The binder covers a loop on the target, the strands beside it and the end of the chain, a surface that mixes greasy side chains with charged ones. The target is the cytotoxic translational repressor of a toxin-antitoxin stability system from Nostocales, or possibly one domain of it.

Target sequence: MSYQVQVLSTAVQQIERLNSQVQQQVMKKLEDLASNPIPEGARNLAVGENLYLVVINEYRIVYHIQEQDLLITVTKVAHSQDY

The starting design, a 93-residue minibinder, meets it with helices 3 and 4: SKEVERILDELEKILMSIAPKTPEELKKLIKRLKKILRDNGITDKEVLESLEDDLEVLYDMVMADPGVSWKVGVEKIINMLRELMEEVKRRNQ

Folding the sequences together gives this model.
Amino acid sequence: MSYQVQVLSTAVQQIERLNSQVQQQVMKKLEDLASNPIPEGARNLAVGENLYLVVINEYRIVYHIQEQDLLITVTKVAHSQDY
Amino acid sequence: SKEVERILDELEKILMSIAPKTPEELKKLIKRLKKILRDNGITDKEVLESLEDDLEVLYDMVMADPGVSWKVGVEKIINMLRELMEEVKRRNQ
């Protein structure tokens, strides 16, 4: 029942630029996604199939779900601009 | 509604006429579209953020994969905004 989480190379680079505390928060969020891929507050994005966005503090995580393969692919980790 | 369709038609025309090629062009485009929405009384944070989020992701997808169509993505964003704006309008009645 747990999803495998893989992170595309561009998203890895985005995570690596974060300070270690934020990296830990992101990694914990990814771990939570593995067992709950569509948590409360997740947004289904219109521009892709099975493409979702979740927010952690000031960061947005964009990911794709392949349900048949139990696979989550993280495509982007970016700072949120709330205005 | 006719008001929502008029606003979306304006946004769609702009989006179909320009595909941003740099992050700076994308930022200016998003700012312009948000201004159009605000000038037409659409200030709901959910609508403005959804537009920005989907456009940023569409831009990333187009830049990473030449098979991804900007125009097809724009159609999907406009359809999403239509549904969202009509729902927000109903909630505010």

All structures and outcomes here are unverified predictions from a structural model. Every mutation is in the binder, and each mutant is made from and compared with the template, the best design so far.

## Asp54Ile/Asp60Gln

Binder Asp54 forms a salt bridge with target Arg43, lies against target Leu45, Ala46 and Val47, and hydrogen-bonds to the backbone of the last two. Binder Asp60 pairs with target Lys76. Would Asp54Ile/Asp60Gln strengthen the grip?

No, the predicted grip is far weaker, with no reliable placement on the target. Both charges go, and isoleucine's side chain cannot hydrogen-bond; either loss may matter.

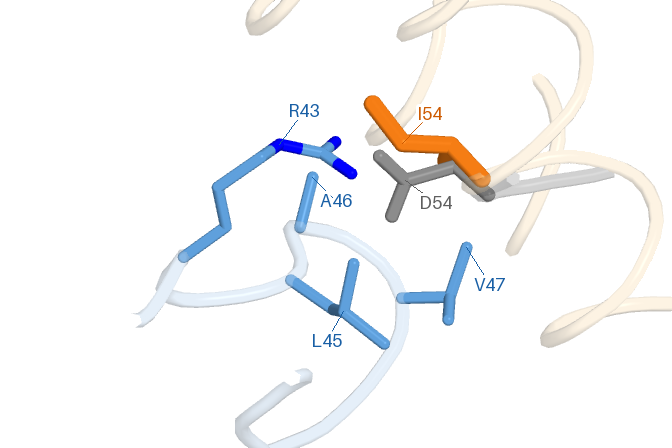
Asp54Ile, overlaid on the template's pose near target Arg43 and Leu45 to Val47, with the old side chain gray, the new one orange and the target blue. Here and below, any dashes link polar atoms that lie close in one sampled model; a bond that most other predictions lack is treated as absent in the text.

## Glu52Lys/Asp60His

Binder Glu52 grazes target Gln81, while binder Asp60 pairs with target Lys76. Is Glu52Lys/Asp60His favourable or unfavourable?

Unfavourable, by the prediction. Lys52 rests on target Tyr83, but His60 offers only a hydrogen bond in place of the salt bridge, and packing against target Arg60 and Val62 slips. Removing two acids may suit this basic surface poorly.

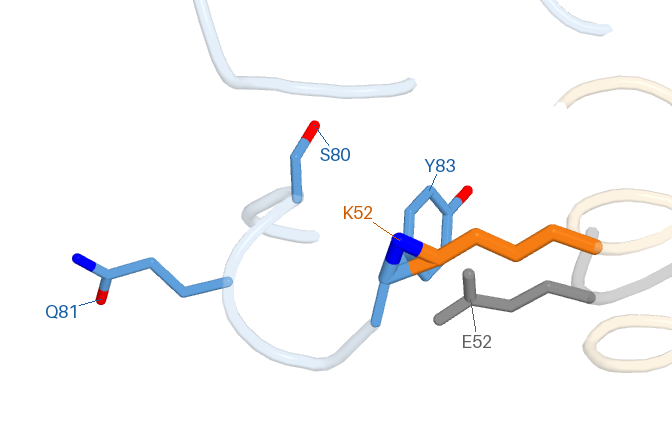
Glu52Lys beside target Ser80, Gln81 and Tyr83.

## Asp53Asn/Asp60Glu

Binder Asp53 bridges target Arg43 and Arg60 and leans on target Leu53; binder Asp60 holds target Lys76. Does Asp53Asn/Asp60Glu make the binder bind better?

No, it is expected to bind far worse, and its position becomes uncertain. Glutamate keeps the charge at 60, so neutralising 53 between two arginines is the likelier cause, though neither change is tested alone.

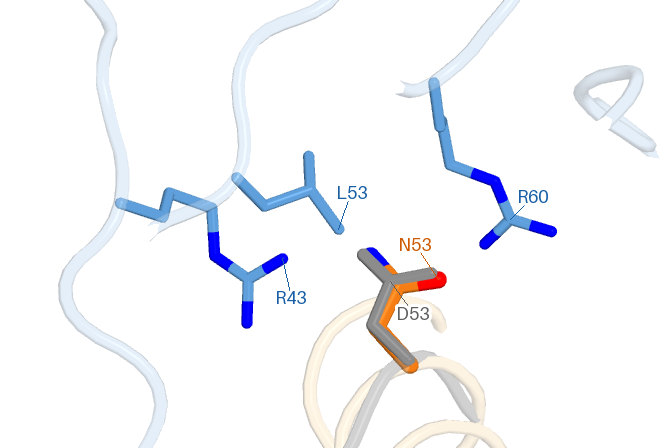
Asp53Asn, overlaid on the template's pose, with target Arg43, Leu53 and Arg60.

## Glu46Asp

Binder Glu46, in helix 3, has no lasting contact with the target. Would Glu46Asp tighten the hold?

No, modelled binding stays roughly where it was. Asp46 brushes target Arg43 and binder Glu49 gains a salt bridge to it, while binder Asp53 stops packing against target Arg60. Either acid seems acceptable here.

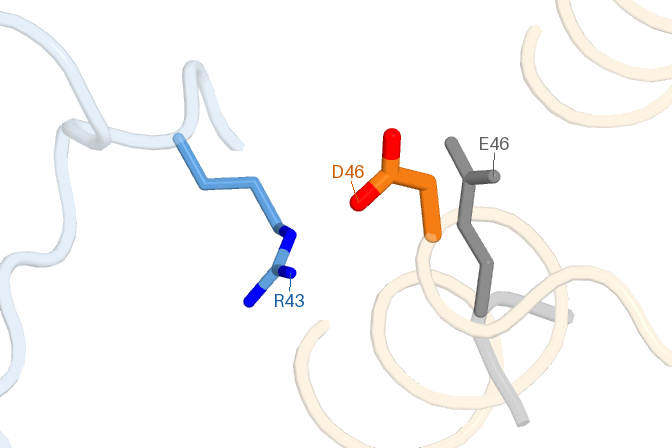
Glu46Asp near target Arg43.

## Gly73Asn/Lys76Tyr

In helix 4, binder Gly73 just reaches target Val47, and binder Lys76 lies across target Ala46 and Val47. Does Gly73Asn/Lys76Tyr help or hurt?

It hurts predicted binding. Asn73 meets target Val47, but Tyr76 only skims target Ala46. Binder Asp54 loses its hold on target Val47, hydrogen bond included, and binder Val57 leaves target Val62. The added bulk may displace the loop.

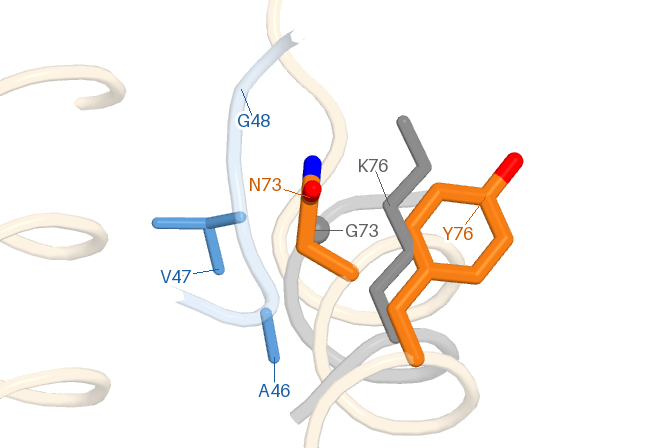
Gly73Asn/Lys76Tyr with target Ala46, Val47 and Gly48.

## Ser50Thr/Glu56Ala

Binder Ser50 hydrogen-bonds to target Arg43, and binder Glu56 lightly touches target Arg60 and Lys76. Does Ser50Thr/Glu56Ala improve binding?

No, computed binding stays about the same. Thr50 gives up the hydrogen bond and binder Asp54 loses its packing on target Ala46, while Ala56 and binder Lys27 settle against target Tyr83. The gains and losses may cancel.

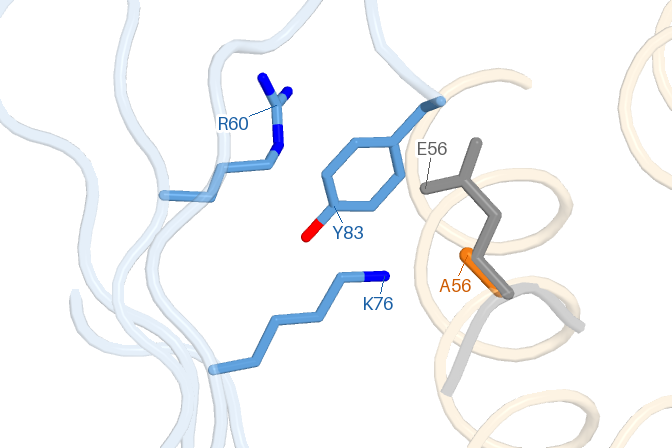
Glu56Ala with target Arg60, Lys76 and Tyr83.

## Pro23Lys/Glu52Trp

Binder Pro23, in helix 2, makes no steady contact, and binder Glu52 grazes target Gln81. Would Pro23Lys/Glu52Trp strengthen the grip?

Yes, it is predicted to strengthen binding, and this mutant becomes the template. The contacts do not explain why: Trp52 only brushes target Asp82, and Lys23 sits near the like charge of target Lys76. Neither mutation can be credited alone.

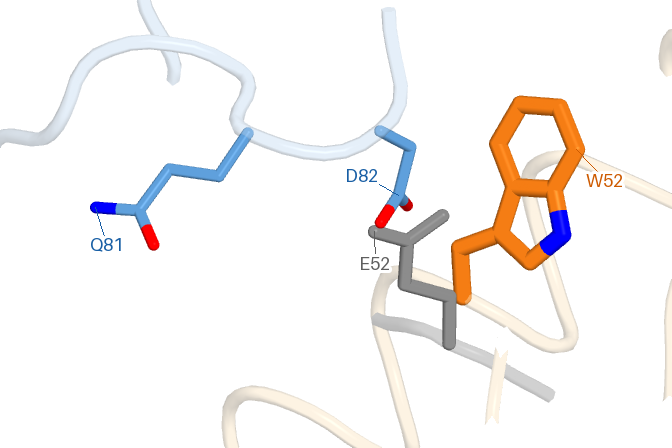
Glu52Trp beside target Gln81 and Asp82.

## Asp54Val/Gly73Leu

In the new template, binder Asp54 still hydrogen-bonds to the backbone of target Ala46 and Val47, though its salt bridge is gone. Binder Gly73 skims target Val47. Is Asp54Val/Gly73Leu favourable or unfavourable?

Strongly unfavourable in the model, which finds no dependable complex. Valine probably leaves the loop's backbone without polar partners, and leucine may crowd it.

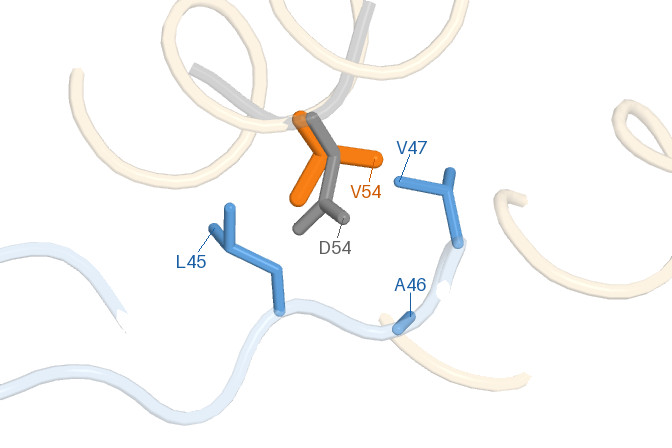
Asp54Val, overlaid on the template's pose, with target Leu45, Ala46 and Val47.

## Asp54Ser/Leu58Val

Binder Asp54 holds the target loop's backbone, and binder Leu58 presses on target Val47. Does Asp54Ser/Leu58Val make the binder bind better?

No, predicted binding falls sharply and the docking is unreliable. Serine is polar but may be too short to reach the backbone, while valine may leave a gap beside target Val47.

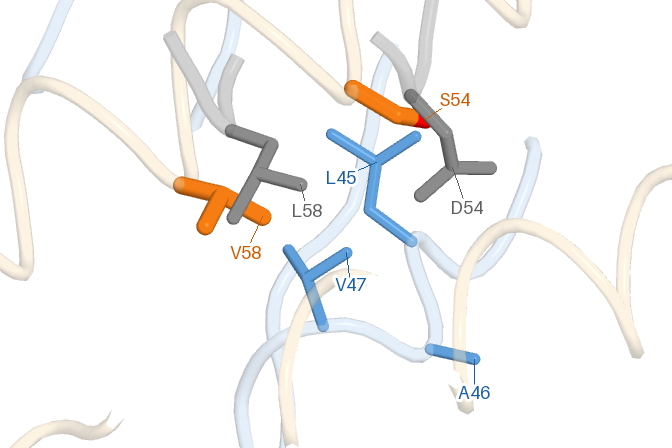
Asp54Ser/Leu58Val with target Leu45, Ala46 and Val47.

## Ile30Thr

Binder Ile30, in helix 2, has no regular partner on the target. Would Ile30Thr firm up the grip?

No, expected binding is essentially unchanged. Thr30 also stays clear of the target, which probably explains the tolerance.

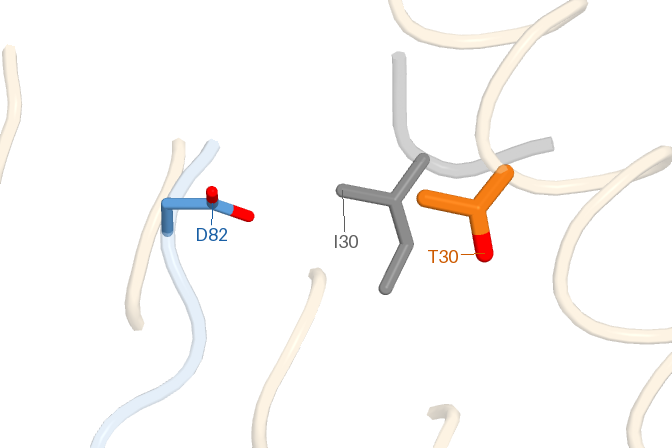
Ile30Thr, shown with target Asp82.

## Glu56Asp

Binder Glu56 now forms a salt bridge with target Lys76. Is Glu56Asp good or bad for binding?

Neither; it looks neutral in the prediction. The shorter acid makes the same salt bridge, so little appears to change.

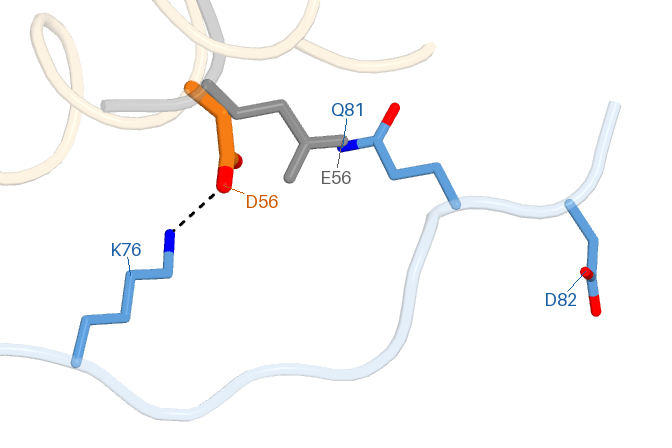
Glu56Asp with target Lys76, Gln81 and Asp82.

## Ser50Phe/Met61Gly

Binder Ser50 now only grazes target Arg43, while binder Met61 rests against target Val47. Does Ser50Phe/Met61Gly improve binding?

No, modelled binding is far worse, with no settled arrangement of the pair. Glycine removes a hydrophobic contact and may loosen helix 3, while phenylalanine may crowd target Arg43.

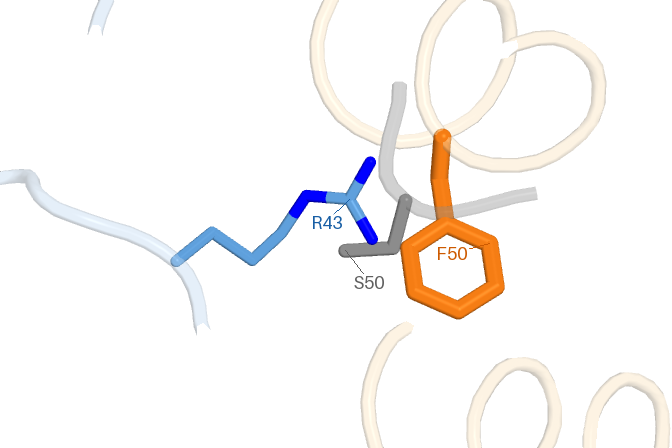
Ser50Phe near target Arg43.

## Lys27Arg/Lys76Tyr

Binder Lys27 brushes target Gln81, and binder Lys76 lies on target Ala46. Would Lys27Arg/Lys76Tyr strengthen the hold?

No, it greatly weakens the predicted hold. Arg27 reaches the backbone of target Asp82 and the side of target Tyr83, and Tyr76 stays on target Ala46. Yet binder Asp54 again loses its hydrogen bond and packing with target Val47, a loss that edge contacts apparently cannot repay.

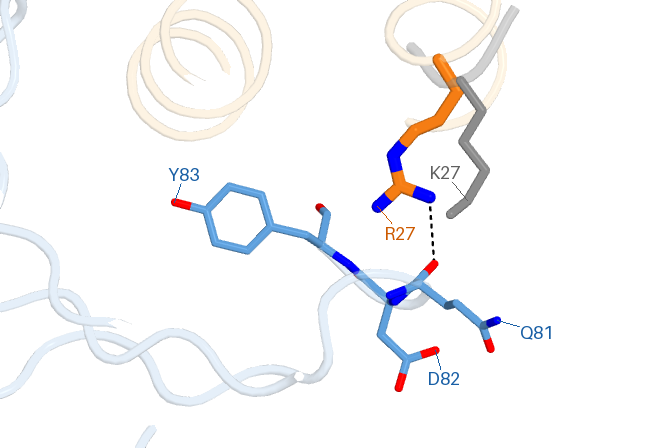
Lys27Arg with target Gln81, Asp82 and Tyr83.

## Asp53Arg/Lys76Glu

Binder Asp53 pairs with target Arg43 and Arg60, and binder Lys76 covers target Ala46. Is Asp53Arg/Lys76Glu favourable or unfavourable?

Very unfavourable, as computed, and the binder cannot be placed with confidence. Arg53 would face two positive charges, making repulsion likely, though the charge reversal at 76 may contribute.

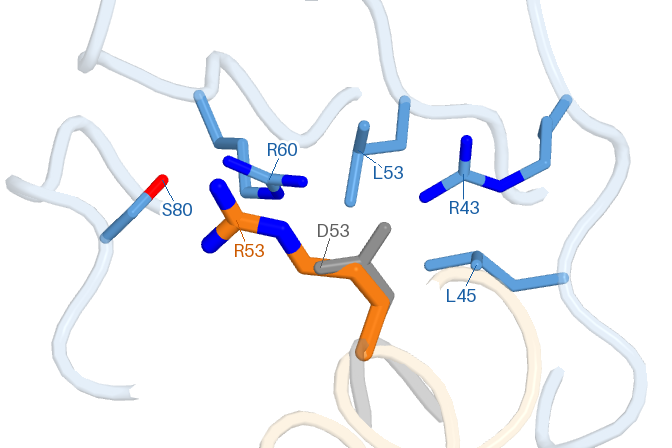
Asp53Arg, overlaid on the template's pose, with target Arg43, Leu45, Leu53, Arg60 and Ser80.

## Trp52His/Asp54Val

Binder Trp52 skims target Asp82, and binder Asp54 bonds to the target loop's backbone. Does Trp52His/Asp54Val make the binder bind better?

No, it is predicted to bind much worse, without a trustworthy binding mode. Valine at 54 has now accompanied a large drop with two different partners, which points to the missing backbone hydrogen bonds.

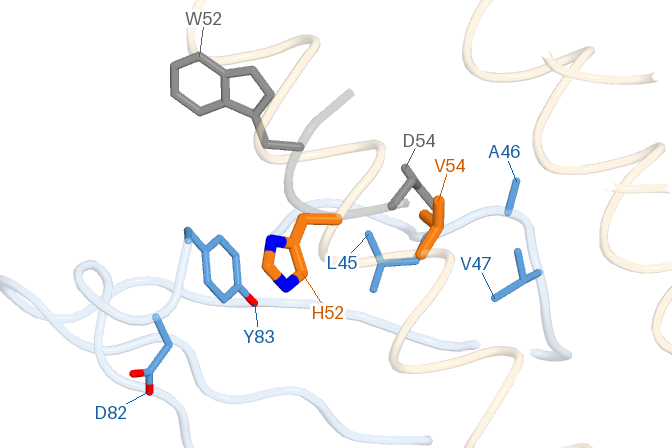
Trp52His/Asp54Val with target Leu45 to Val47, Asp82 and Tyr83.

## Lys76Tyr

Binder Lys76 lies against target Ala46. Would Lys76Tyr on its own strengthen the grip?

No, the modelled grip is far weaker and the docking uncertain. Tyrosine alone is enough to do harm, in line with both double mutants containing it. A slender, flexible lysine probably fits beside the loop better than a rigid ring.

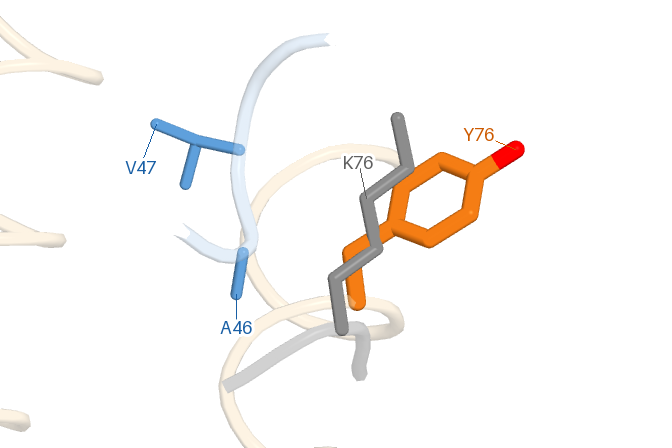
Lys76Tyr beside target Ala46 and Val47.

## Met80Arg

Binder Met80, a turn further along helix 4, also rests on target Ala46. Does Met80Arg help or hurt?

It helps predicted binding, and this mutant becomes the template. Arg80 keeps the contact and hydrogen-bonds to both the side chain and backbone of target Asn44. Binder Glu49 also pairs with target Arg43, and binder Asp53 meets target Tyr83. Arginine likely suits the site because its stem packs like methionine while its tip reaches polar groups.

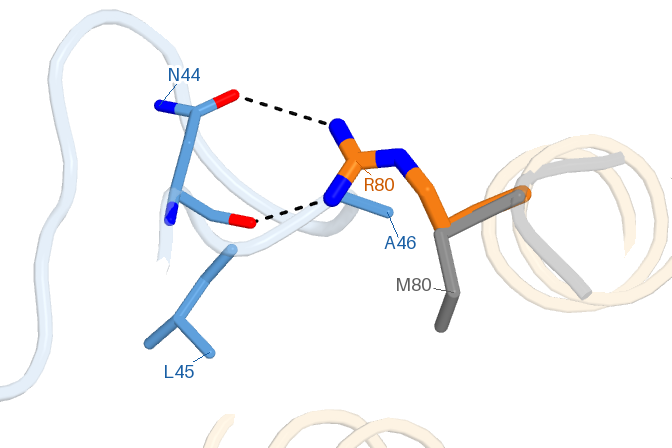
Met80Arg with target Asn44, Leu45 and Ala46.

## Asp54Tyr

Binder Asp54 nestles against target Leu45 to Val47, hydrogen-bonding to the backbone. Does Asp54Tyr improve binding?

No, expected binding drops steeply, and no convincing complex emerges. This single mutation shows that 54 is sensitive in its own right. The ring is probably too large, with its hydroxyl too far out to replace those bonds.

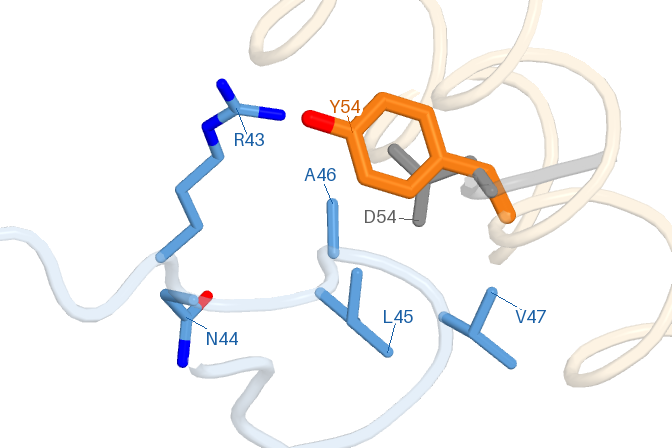
Asp54Tyr with the target loop from Arg43 to Val47.

## Asp54Asn/Glu56Trp

Binder Asp54 holds the same loop backbone, and binder Glu56 now leans on target Tyr83. Would Asp54Asn/Glu56Trp strengthen the grip?

Yes, the predicted grip is stronger, and the mutant becomes the template. Asn54 keeps both backbone hydrogen bonds, and Trp56 lies against target Tyr83. Binder Lys76 regains target Ala46 and binder Lys23 no longer sits near target Lys76, although binder Glu49 loses a salt bridge to target Arg60 and binder Asp53 leaves target Tyr83. Position 54 seems to need shape and hydrogen bonding more than charge. Aromatic packing at 56 may help, but the two effects cannot be separated.

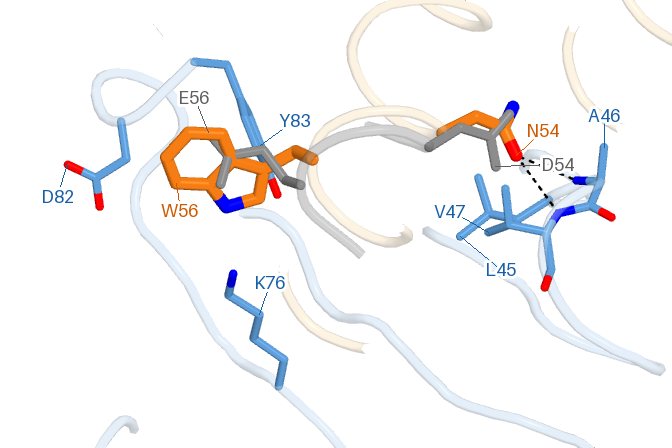
Asp54Asn/Glu56Trp with target Leu45 to Val47, Lys76, Asp82 and Tyr83.

## What the target wants

The best design carries Pro23Lys/Glu52Trp/Asp54Asn/Glu56Trp/Met80Arg. It is predicted to bind far better than the starting design, with a confidently modelled interface.

Final sequence: SKEVERILDELEKILMSIAPKTKEELKKLIKRLKKILRDNGITDKEVLESLWDNLWVLYDMVMADPGVSWKVGVEKIINRLRELMEEVKRRNQ

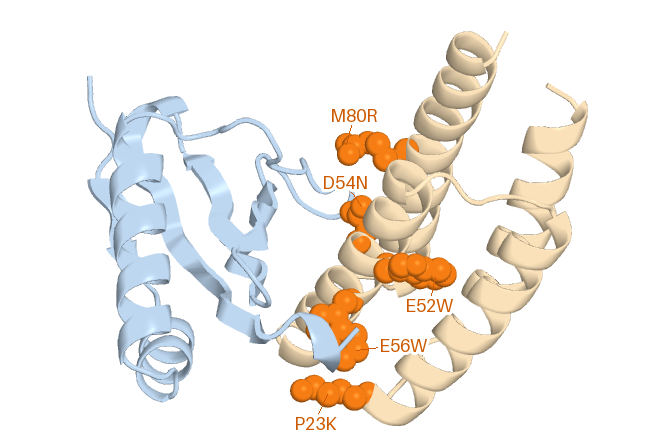
The whole final complex, with the target pale blue, the binder pale orange and the changed side chains as orange spheres.

The predictions favour a compact polar side chain at binder position 54, aspartate or asparagine, that hydrogen-bonds to the backbone of target Ala46 and Val47. Around it, hydrophobic binder residues Val57, Leu58, Met61 and Ile77 enclose target Val47. On helix 4, lysine at 76 covers target Ala46, and arginine at 80 adds hydrogen bonds to target Asn44.

The target's positive charges are met by binder acids: Asp53 for target Arg43 and Arg60, Glu46 and Glu49 for target Arg43, and Asp60 for target Lys76. Binder position 56 is more permissive and accommodates tryptophan against target Tyr83.

The predictions argue against tyrosine at binder 54 or 76. On the weaker evidence of paired mutations, they also discourage isoleucine, valine or serine at 54, removing the negative charge at 53 or 60, and shrinking the hydrophobic side chains around target Val47.